# Nanobody variants against a Stenotrophomonas Lrp/AsnC family regulator

The target is an Lrp/AsnC family transcriptional regulator from an unclassified Stenotrophomonas.

Target sequence: MSLVMVLEIESGVTLDNVAQTLRTLEATIDRNRFIRGGLLPGSKCGFGLKVHPVSVPVRTRHVHVEWEVGLTMTFHFRAAYMLDSLTDIYALIELFAEQHRHRFVLSFQYERVYAVRDEAGLDLVWKIS

Starting nanobody, numbered sequentially rather than by an antibody scheme: EVQLVESGGGLVQPGGSLRLSCAASGRNFNFPVMAWYRQAPGKGRELVAGIYLSGRAKYADSVKGRFTISRDNAKNTLYLQMNSLRPEDTAVYYCAASKRVYSDGGSWGVENMDYWGQGTLVTVSS

Predicted structure:
Amino acid sequence: MSLVMVLEIESGVTLDNVAQTLRTLEATIDRNRFIRGGLLPGSKCGFGLKVHPVSVPVRTRHVHVEWEVGLTMTFHFRAAYMLDSLTDIYALIELFAEQHRHRFVLSFQYERVYAVRDEAGLDLVWKIS
Amino acid sequence: EVQLVESGGGLVQPGGSLRLSCAASGRNFNFPVMAWYRQAPGKGRELVAGIYLSGRAKYADSVKGRFTISRDNAKNTLYLQMNSLRPEDTAVYYCAASKRVYSDGGSWGVENMDYWGQGTLVTVSS
Repeated sequence: MSLVMVLEIESGVTLDNVAQTLRTLEATIDRNRFIRGGLLPGSKCGFGLKVHPVSVPVRTRHVHVEWEVGLTMTFHFRAAYMLDSLTDIYALIELFAEQHRHRFVLSFQYERVYAVRDEAGLDLVWKIS
Repeated sequence: EVQLVESGGGLVQPGGSLRLSCAASGRNFNFPVMAWYRQAPGKGRELVAGIYLSGRAKYADSVKGRFTISRDNAKNTLYLQMNSLRPEDTAVYYCAASKRVYSDGGSWGVENMDYWGQGTLVTVSS
């Protein structure tokens, strides 16, 4: 079973900002497989990037923020590798939050919120029930 | 409410090893940042090692190669394996946790830790 996690990042973010974080993680970037994408280093979780030339509202359900999305990352992994994939995704957003100030929301398929970054910092709100 | 409880401190000879544990209780949730701090007599509280939810770790220069921080997110427990102990490692060791990751290294500031344990004494002496 394949799963998708989504990272919605505030407008003003650039591909170079995200690439900086990905390089620090030693991720593999593959510009020819998706619009823009690659693999995370530990789990080999696949990711794609979509730049929004015109910013769009945050799509994640029940998230009420004033900022709009300039870049979306999607992460694709099999359910059997969920823990390893989440570990890599959390390493990415932890490092991105250290390197940049853009706000963001990480969710499962735009439904369940896993993390929120505001002006002050990153909250990891995911809880295994 | 969240409580952090350290254990594993004690008296050990130079060159010896200890393993510290910190159990988090109260609400069942994972902290984005957990860390070990220490405070020797007459000194301020200093970062020993920190760890993110992802397992990424940071160490004080004085303990690199000798100490290993780890966490078990399923048990909500933090560990510090301390090897090759020296007399200057003598201190009260504190478990700390934060609800947030901050930019520009702020995550490791004492002022940004939301929860603290009571401490466990480590004495390294002949």

Every structure here is predicted, and every verdict on binding is computed from those models rather than measured.

1. The replacement p.Ser54Arg alters a serine in the binder's CDR2 that sits against target Tyr90 and Ala91 and hydrogen-bonds to target Glu94 through both backbone and side chain. The design is predicted to bind far more weakly than the start, which remains the running best. No reliable binding mode emerges. Arginine is probably too bulky for a position so close to the target helix, despite the acidic surroundings.

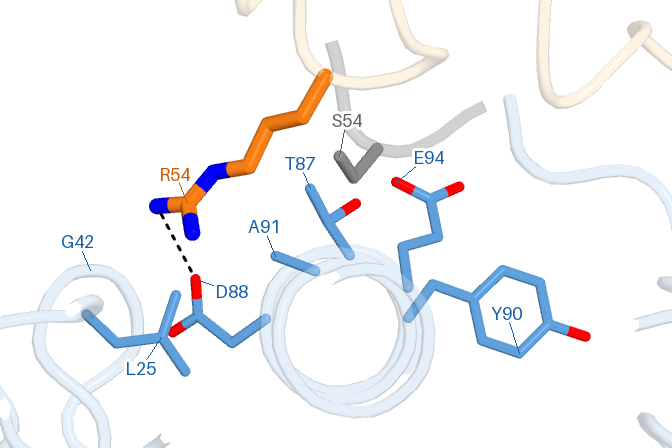
The p.Ser54Arg site, with the old side chain gray, the new one orange and target residues, including Tyr90, Ala91 and Glu94, blue. Here and below, any dashes link polar atoms that lie close in one sampled model; only those that persist from model to model count as bonds in the text.

2. In CDR3, p.Arg100Thr replaces an arginine that forms salt bridges with target Asp118 and Asp123 and a hydrogen bond to the backbone of target Gly121. The predicted loss is large, and the nanobody cannot be placed with confidence. A short, neutral threonine presumably offers neither the reach nor the charge that these aspartates favor.

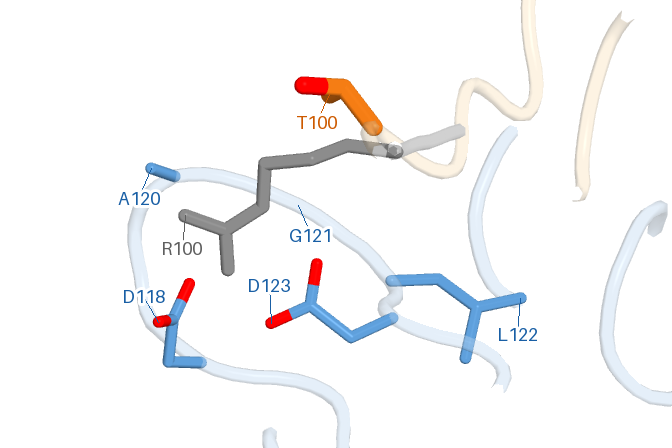
The p.Arg100Thr variant laid onto the earlier pose, beside target Asp118, Gly121 and Asp123.

3. This design combines p.Arg100Lys, at the same aspartate-facing position, with p.Asp104Gly, which removes a CDR3 salt bridge to target Arg101. Predicted affinity is higher, and both replacements enter the running best. Binder Lys100 keeps the bridge to target Asp123 and lies along target Ala120, Gly121 and Leu122. Target Glu98 gains a main-chain hydrogen bond with binder Gly104 and a contact with binder Val101. Glycine may let the loop settle closer while lysine preserves the charge, but their contributions cannot be separated.

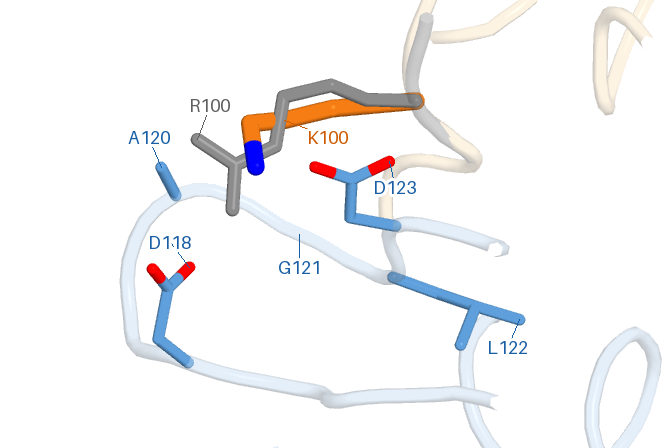
The p.Arg100Lys site with target Asp118 and Ala120 through Asp123.

4. The replacements p.Arg56Tyr and p.Tyr102Arg affect CDR2 and CDR3. The old arginine touches target Ala91 and Leu95 and pairs with target Glu94 and Glu98, while the old tyrosine rests on target Ala120. Predicted binding is essentially unchanged, and neither is kept. Binder Tyr56 meets target Leu95, binder Arg102 only grazes the surface, and binder Lys100 loses its bridge to target Asp123. Aromatic packing may offset some of the lost charge pairing.

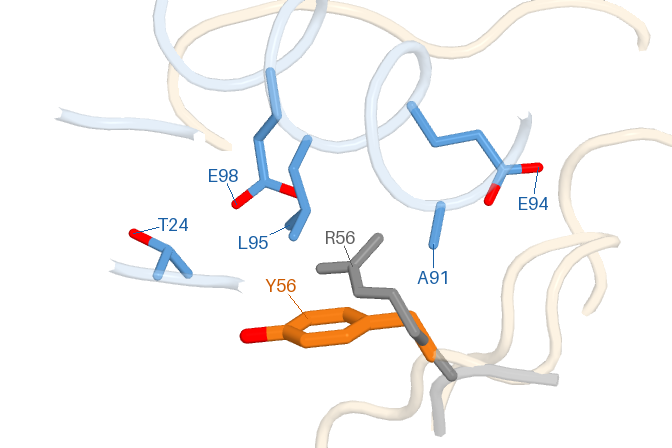
The p.Arg56Tyr site with target Ala91, Glu94, Leu95 and Glu98.

5. Within CDR3, p.Lys100Val removes the lysine paired with target Asp123, and p.Gly104His adds a side chain where the backbone bonds to target Glu98. The predicted effect is strongly negative, with no dependable model of the complex. Lost charge, crowding of the loop or both could be responsible.

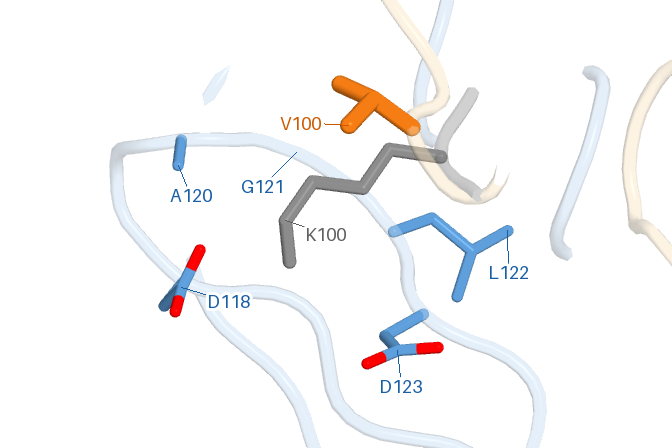
The p.Lys100Val variant overlaid on the earlier pose, near target Asp118 and Asp123.

6. The single replacement p.Leu53Phe concerns a CDR2 leucine that touches target Tyr90, Leu124 and Ile128 and bonds through its backbone to target Glu94. The design is predicted to bind more tightly and becomes the running best. Phenylalanine retains these partners except Ile128. Since it adds none, the benefit may come from a flat aromatic ring fitting the same hydrophobic patch better.

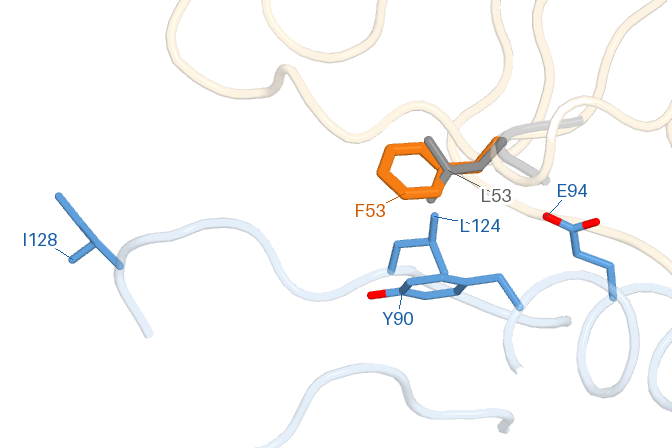
The p.Leu53Phe site with target Tyr90, Glu94, Leu124 and Ile128.

7. With phenylalanine now next door, p.Ser54Arg again replaces the serine that contacts target Tyr90, Ala91 and Glu94. Predicted affinity is much lower, and no convincing pose is found. The repeated result suggests that the restriction belongs to the serine's own site, whichever of these hydrophobic residues adjoins it.

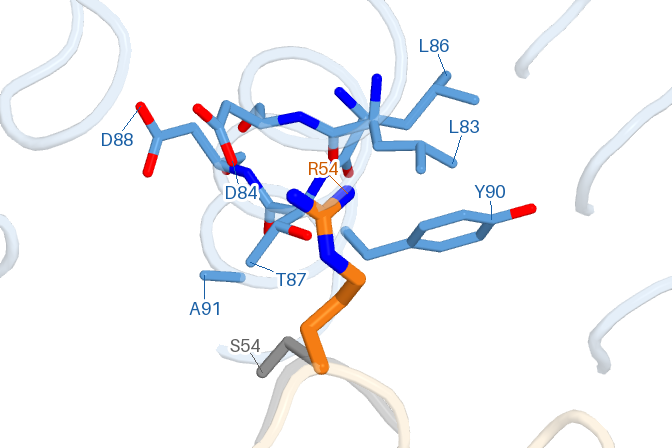
The p.Ser54Arg variant set on the earlier pose, near target Thr87, Tyr90 and Ala91.

8. This design carries p.Val33Thr in CDR1 with p.Ser98Gly and p.Gly109Leu in CDR3, none at a position in steady contact with the target. The result is a predicted gain, and all three are carried forward. The new residues make no lasting contact either, so the interface does not explain the result. An indirect effect on loop shape is possible.

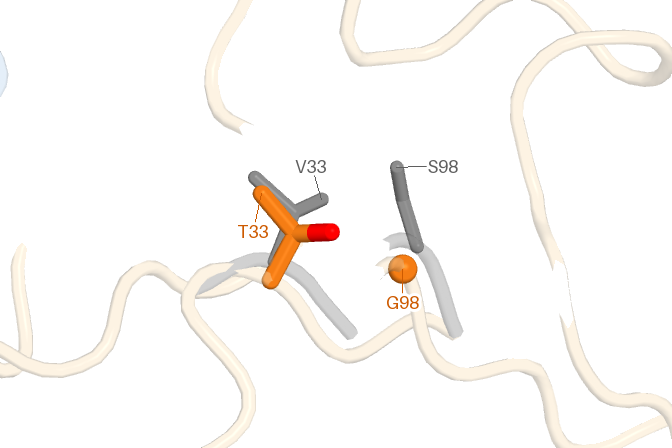
The p.Val33Thr and p.Ser98Gly sites, with no target residue near enough to draw.

9. Here p.Pro32Tyr, p.Ser54Asn and p.Arg56Trp come together. The CDR1 proline touches target Leu124, the serine bonds to target Glu94, and the arginine pairs with target Glu94 and Glu98. The set is predicted to diminish binding sharply, leaving the nanobody's placement uncertain. Each new side chain is bulkier, so crowding is plausible, although no single replacement can be blamed.

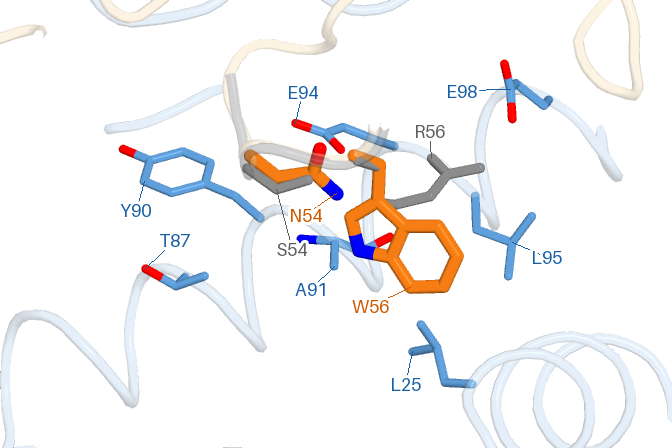
The p.Ser54Asn and p.Arg56Trp sites overlaid on the earlier pose, with target Tyr90, Ala91, Glu94 and Glu98.

10. The replacement p.Val101His changes a CDR3 valine that lies against target Glu98 and Leu122 and shares a main-chain hydrogen bond with the latter. A large predicted loss follows. Histidine keeps those interactions, reaches target Glu94 and hydrogen-bonds to target Glu98. However, that glutamate loses its packing with binder Tyr52 and its backbone bond with binder Gly104, and binder Lys100 leaves target Leu122. The larger ring seems to gain its own contacts at its neighbors' expense.

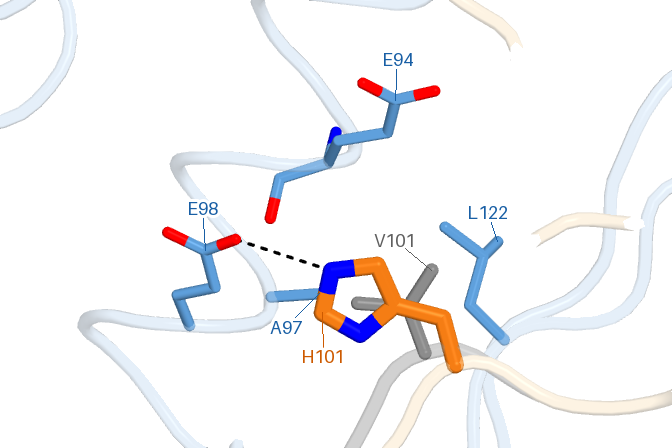
The p.Val101His site with target Glu94, Ala97, Glu98 and Leu122.

11. Both p.Tyr52Asp and p.Gly104Leu alter hydrogen-bond partners of target Glu98, and the CDR2 tyrosine also leans on target Glu94 and Glu98. The design is predicted to bind far more weakly and yields no trustworthy complex. Aspartate would face like charges, while leucine might prevent the close backbone approach that glycine allows.

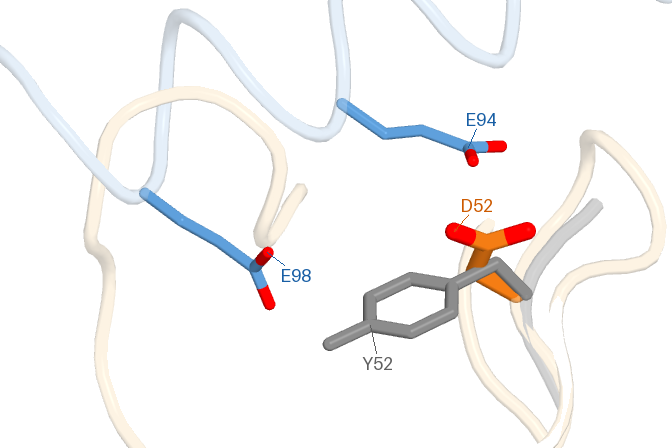
The p.Tyr52Asp variant placed on the earlier pose, beside target Glu94 and Glu98.

12. In this design, p.Phe29Pro changes a CDR1 residue with no regular target partner, and p.Ser103Thr changes a CDR3 serine hydrogen-bonded to target Arg101. The predicted effect is neutral, so the running best stands. Threonine only brushes target Arg101 and nearby residues, which suggests that the serine's bond contributes little.

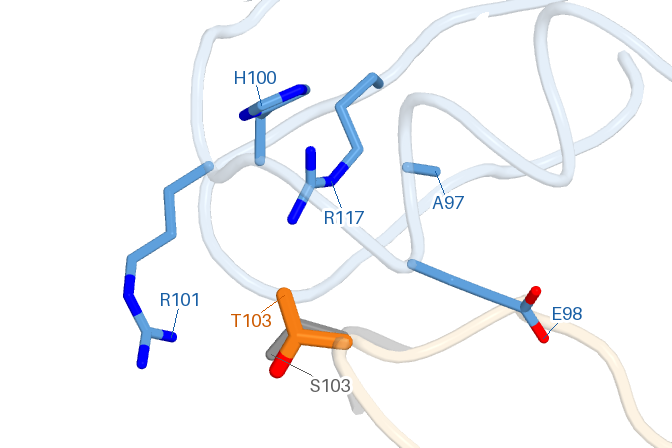
The p.Ser103Thr site with target Ala97, Glu98, His100, Arg101 and Arg117.

13. The pair p.Ser54Lys and p.Ser103Met replaces the serines bonded to target Glu94 and Arg101, respectively. Predicted affinity is far lower, and the binding mode is unresolved. Lysine probably meets the same lack of room as arginine at binder position 54, though methionine may add a penalty of its own.

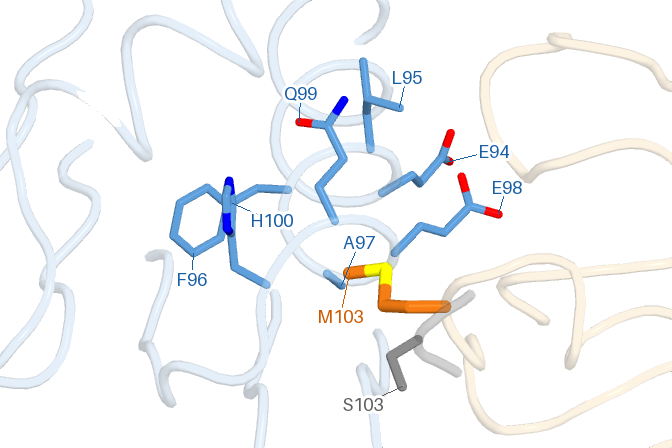
The p.Ser103Met site overlaid on the earlier pose, with target Glu94 through His100.

14. The replacements are p.Phe29Thr, p.Pro32Ser and p.Lys99Leu. The phenylalanine has no stable contact, the proline touches target Leu124, and the CDR3 lysine rests against target Trp126. Predicted affinity stays about level, and none is retained. Binder Thr29 skims target Lys127, binder Ser32 and Leu99 lightly touch target Leu122 through Leu124, and binder Lys100 loses contact with target Gly121. This part of the interface appears fairly tolerant.

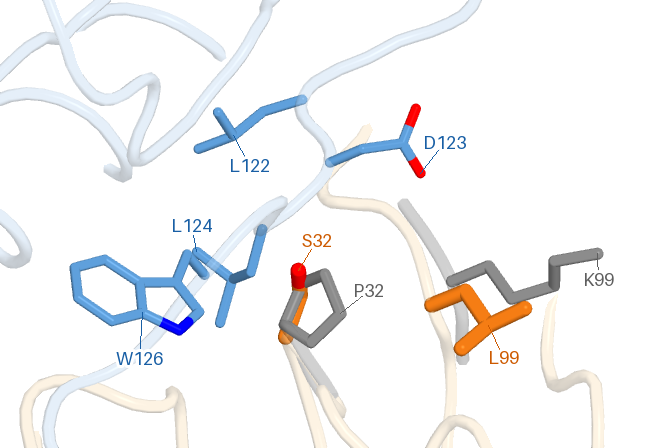
The p.Pro32Ser and p.Lys99Leu sites with target Leu122, Asp123, Leu124 and Trp126.

15. With p.Phe53Asn and p.Tyr102Asn, amides replace the ring lying on target Tyr90 and Leu124 and the ring lying on target Ala120. The predicted effect is strongly negative, and no pose is well supported. Loss of hydrophobic packing is a likely cause, perhaps mainly at binder position 53, since design 4 gives up the tyrosine without a net penalty.

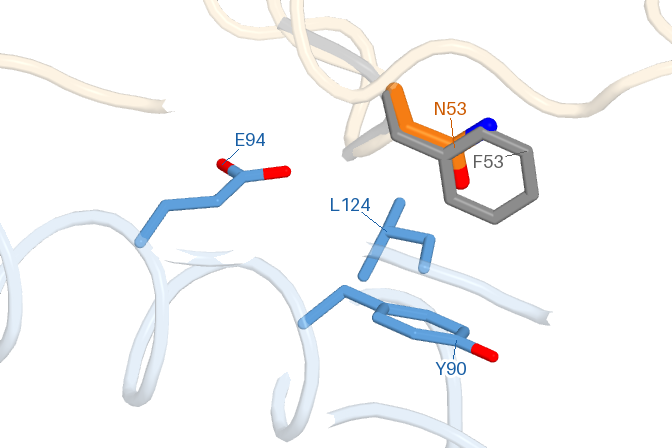
The p.Phe53Asn variant laid onto the earlier pose, with target Tyr90, Glu94 and Leu124.

16. This design joins p.Asn28Asp, p.Pro32Ala and p.Tyr102Arg. In the running best, the CDR1 asparagine has no steady partner, the proline meets target Leu124, and the tyrosine meets target Ala120. The predicted loss is large, and the nanobody shifts. Binder Asp28 and Ala32 now touch target Lys127 and Trp126, respectively, and binder Phe31 reaches target Leu86, Tyr90 and Tyr114. Meanwhile, binder Phe53 loses target Leu124 and its backbone bond to target Glu94. The new CDR1 contacts apparently cannot compensate for a displaced CDR2.

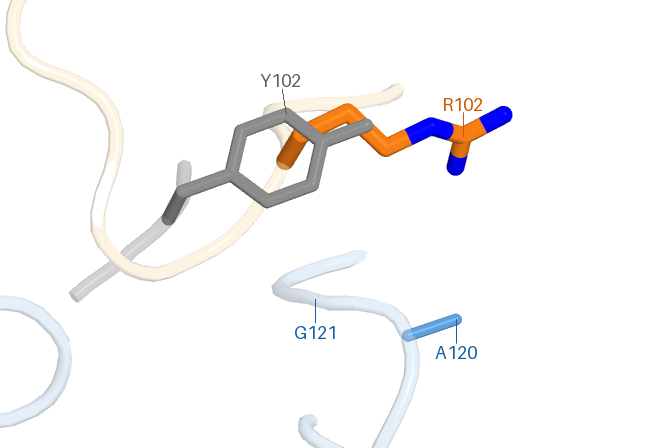
The p.Tyr102Arg site with target Ala120 and Gly121.

17. Among p.Phe29Tyr, p.Phe53Lys and p.Ser107Asn, only the second alters a residue in steady contact, the ring on target Tyr90 and Leu124. The combination is predicted to diminish binding greatly. The pose moves, none of the new residues holds on to the target, and binder Lys100 loses a salt bridge to target Asp118. A charged side chain probably suits the hydrophobic patch poorly, though lysine is not tested alone.

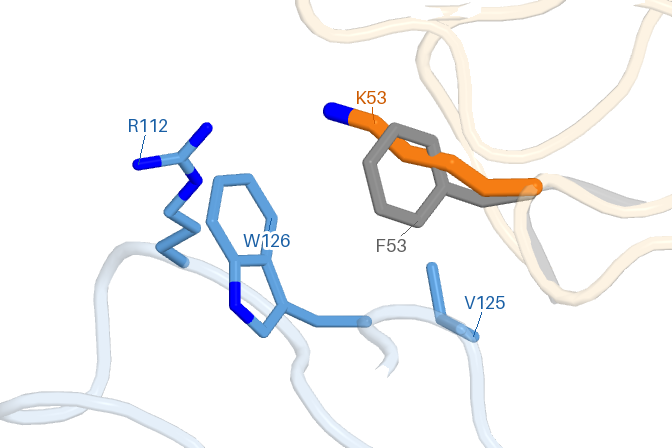
The p.Phe53Lys site, with the old binder laid onto the new pose near target Arg112, Val125 and Trp126.

18. The replacements p.Ser54Arg, p.Arg56Asn and p.Tyr102Arg remove the serine bonded to target Glu94, the arginine paired with target Glu94 and Glu98, and the tyrosine on target Ala120. The design is predicted to bind much more weakly, with no credible docking. Judging from designs 1 and 7, arginine at binder position 54 could suffice to explain this.

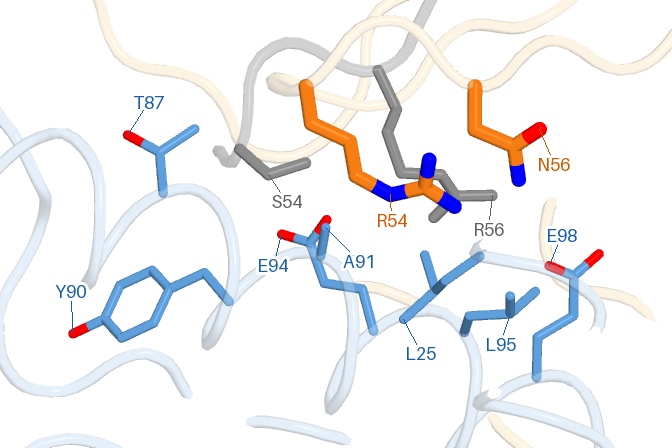
The p.Ser54Arg and p.Arg56Asn sites overlaid on the earlier pose, with target Tyr90, Ala91, Glu94 and Glu98.

The overall best is design 8, which has a confidently modelled interface and is predicted to bind far more tightly than the start. It carries p.Val33Thr, p.Leu53Phe, p.Ser98Gly, p.Arg100Lys, p.Asp104Gly and p.Gly109Leu.

Its sequence: EVQLVESGGGLVQPGGSLRLSCAASGRNFNFPTMAWYRQAPGKGRELVAGIYFSGRAKYADSVKGRFTISRDNAKNTLYLQMNSLRPEDTAVYYCAAGKKVYSGGGSWLVENMDYWGQGTLVTVSS

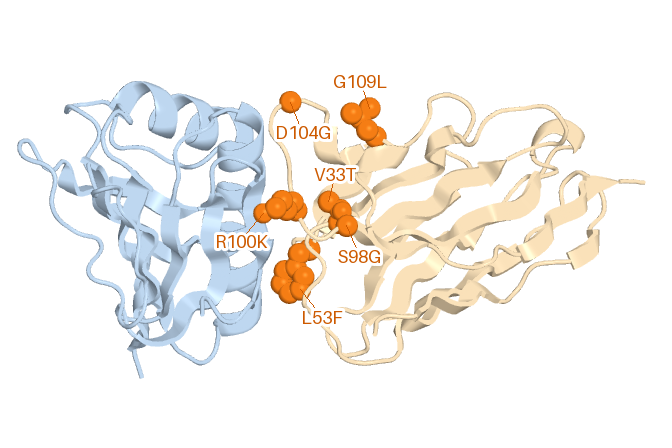
The whole final complex, with the target pale blue, the binder pale orange and side chains that differ from the start as orange spheres.

The predictions favor a binder that holds the target's helical face from Tyr90 to Glu98 with CDR2, and its Asp118 to Leu124 segment mainly with CDR3. In CDR2, they favor Tyr52 against target Glu94 and Glu98, a hydrophobic residue at position 53 on target Tyr90 and Leu124, with phenylalanine ahead of leucine, and a small, hydrogen-bonding serine at position 54. In CDR3, they favor a long, positive side chain at position 100 for target Asp118 and Asp123, and a compact Val101 whose backbone pairs with target Leu122. Binder Gly104, introduced together with Lys100, adds a backbone bond to target Glu98.

Binder positions 29, 32, 56, 99, 102 and 103 accept some replacements in combination with little predicted change, and the joint benefit at positions 33, 98 and 109 shows that residues without direct contacts can matter. The models argue against added bulk at binder positions 54 and 101 and a short, neutral residue at 100. On the weaker evidence of combined replacements, they also disfavor a polar or charged residue at 53, an acid at 52 and a large side chain at 104.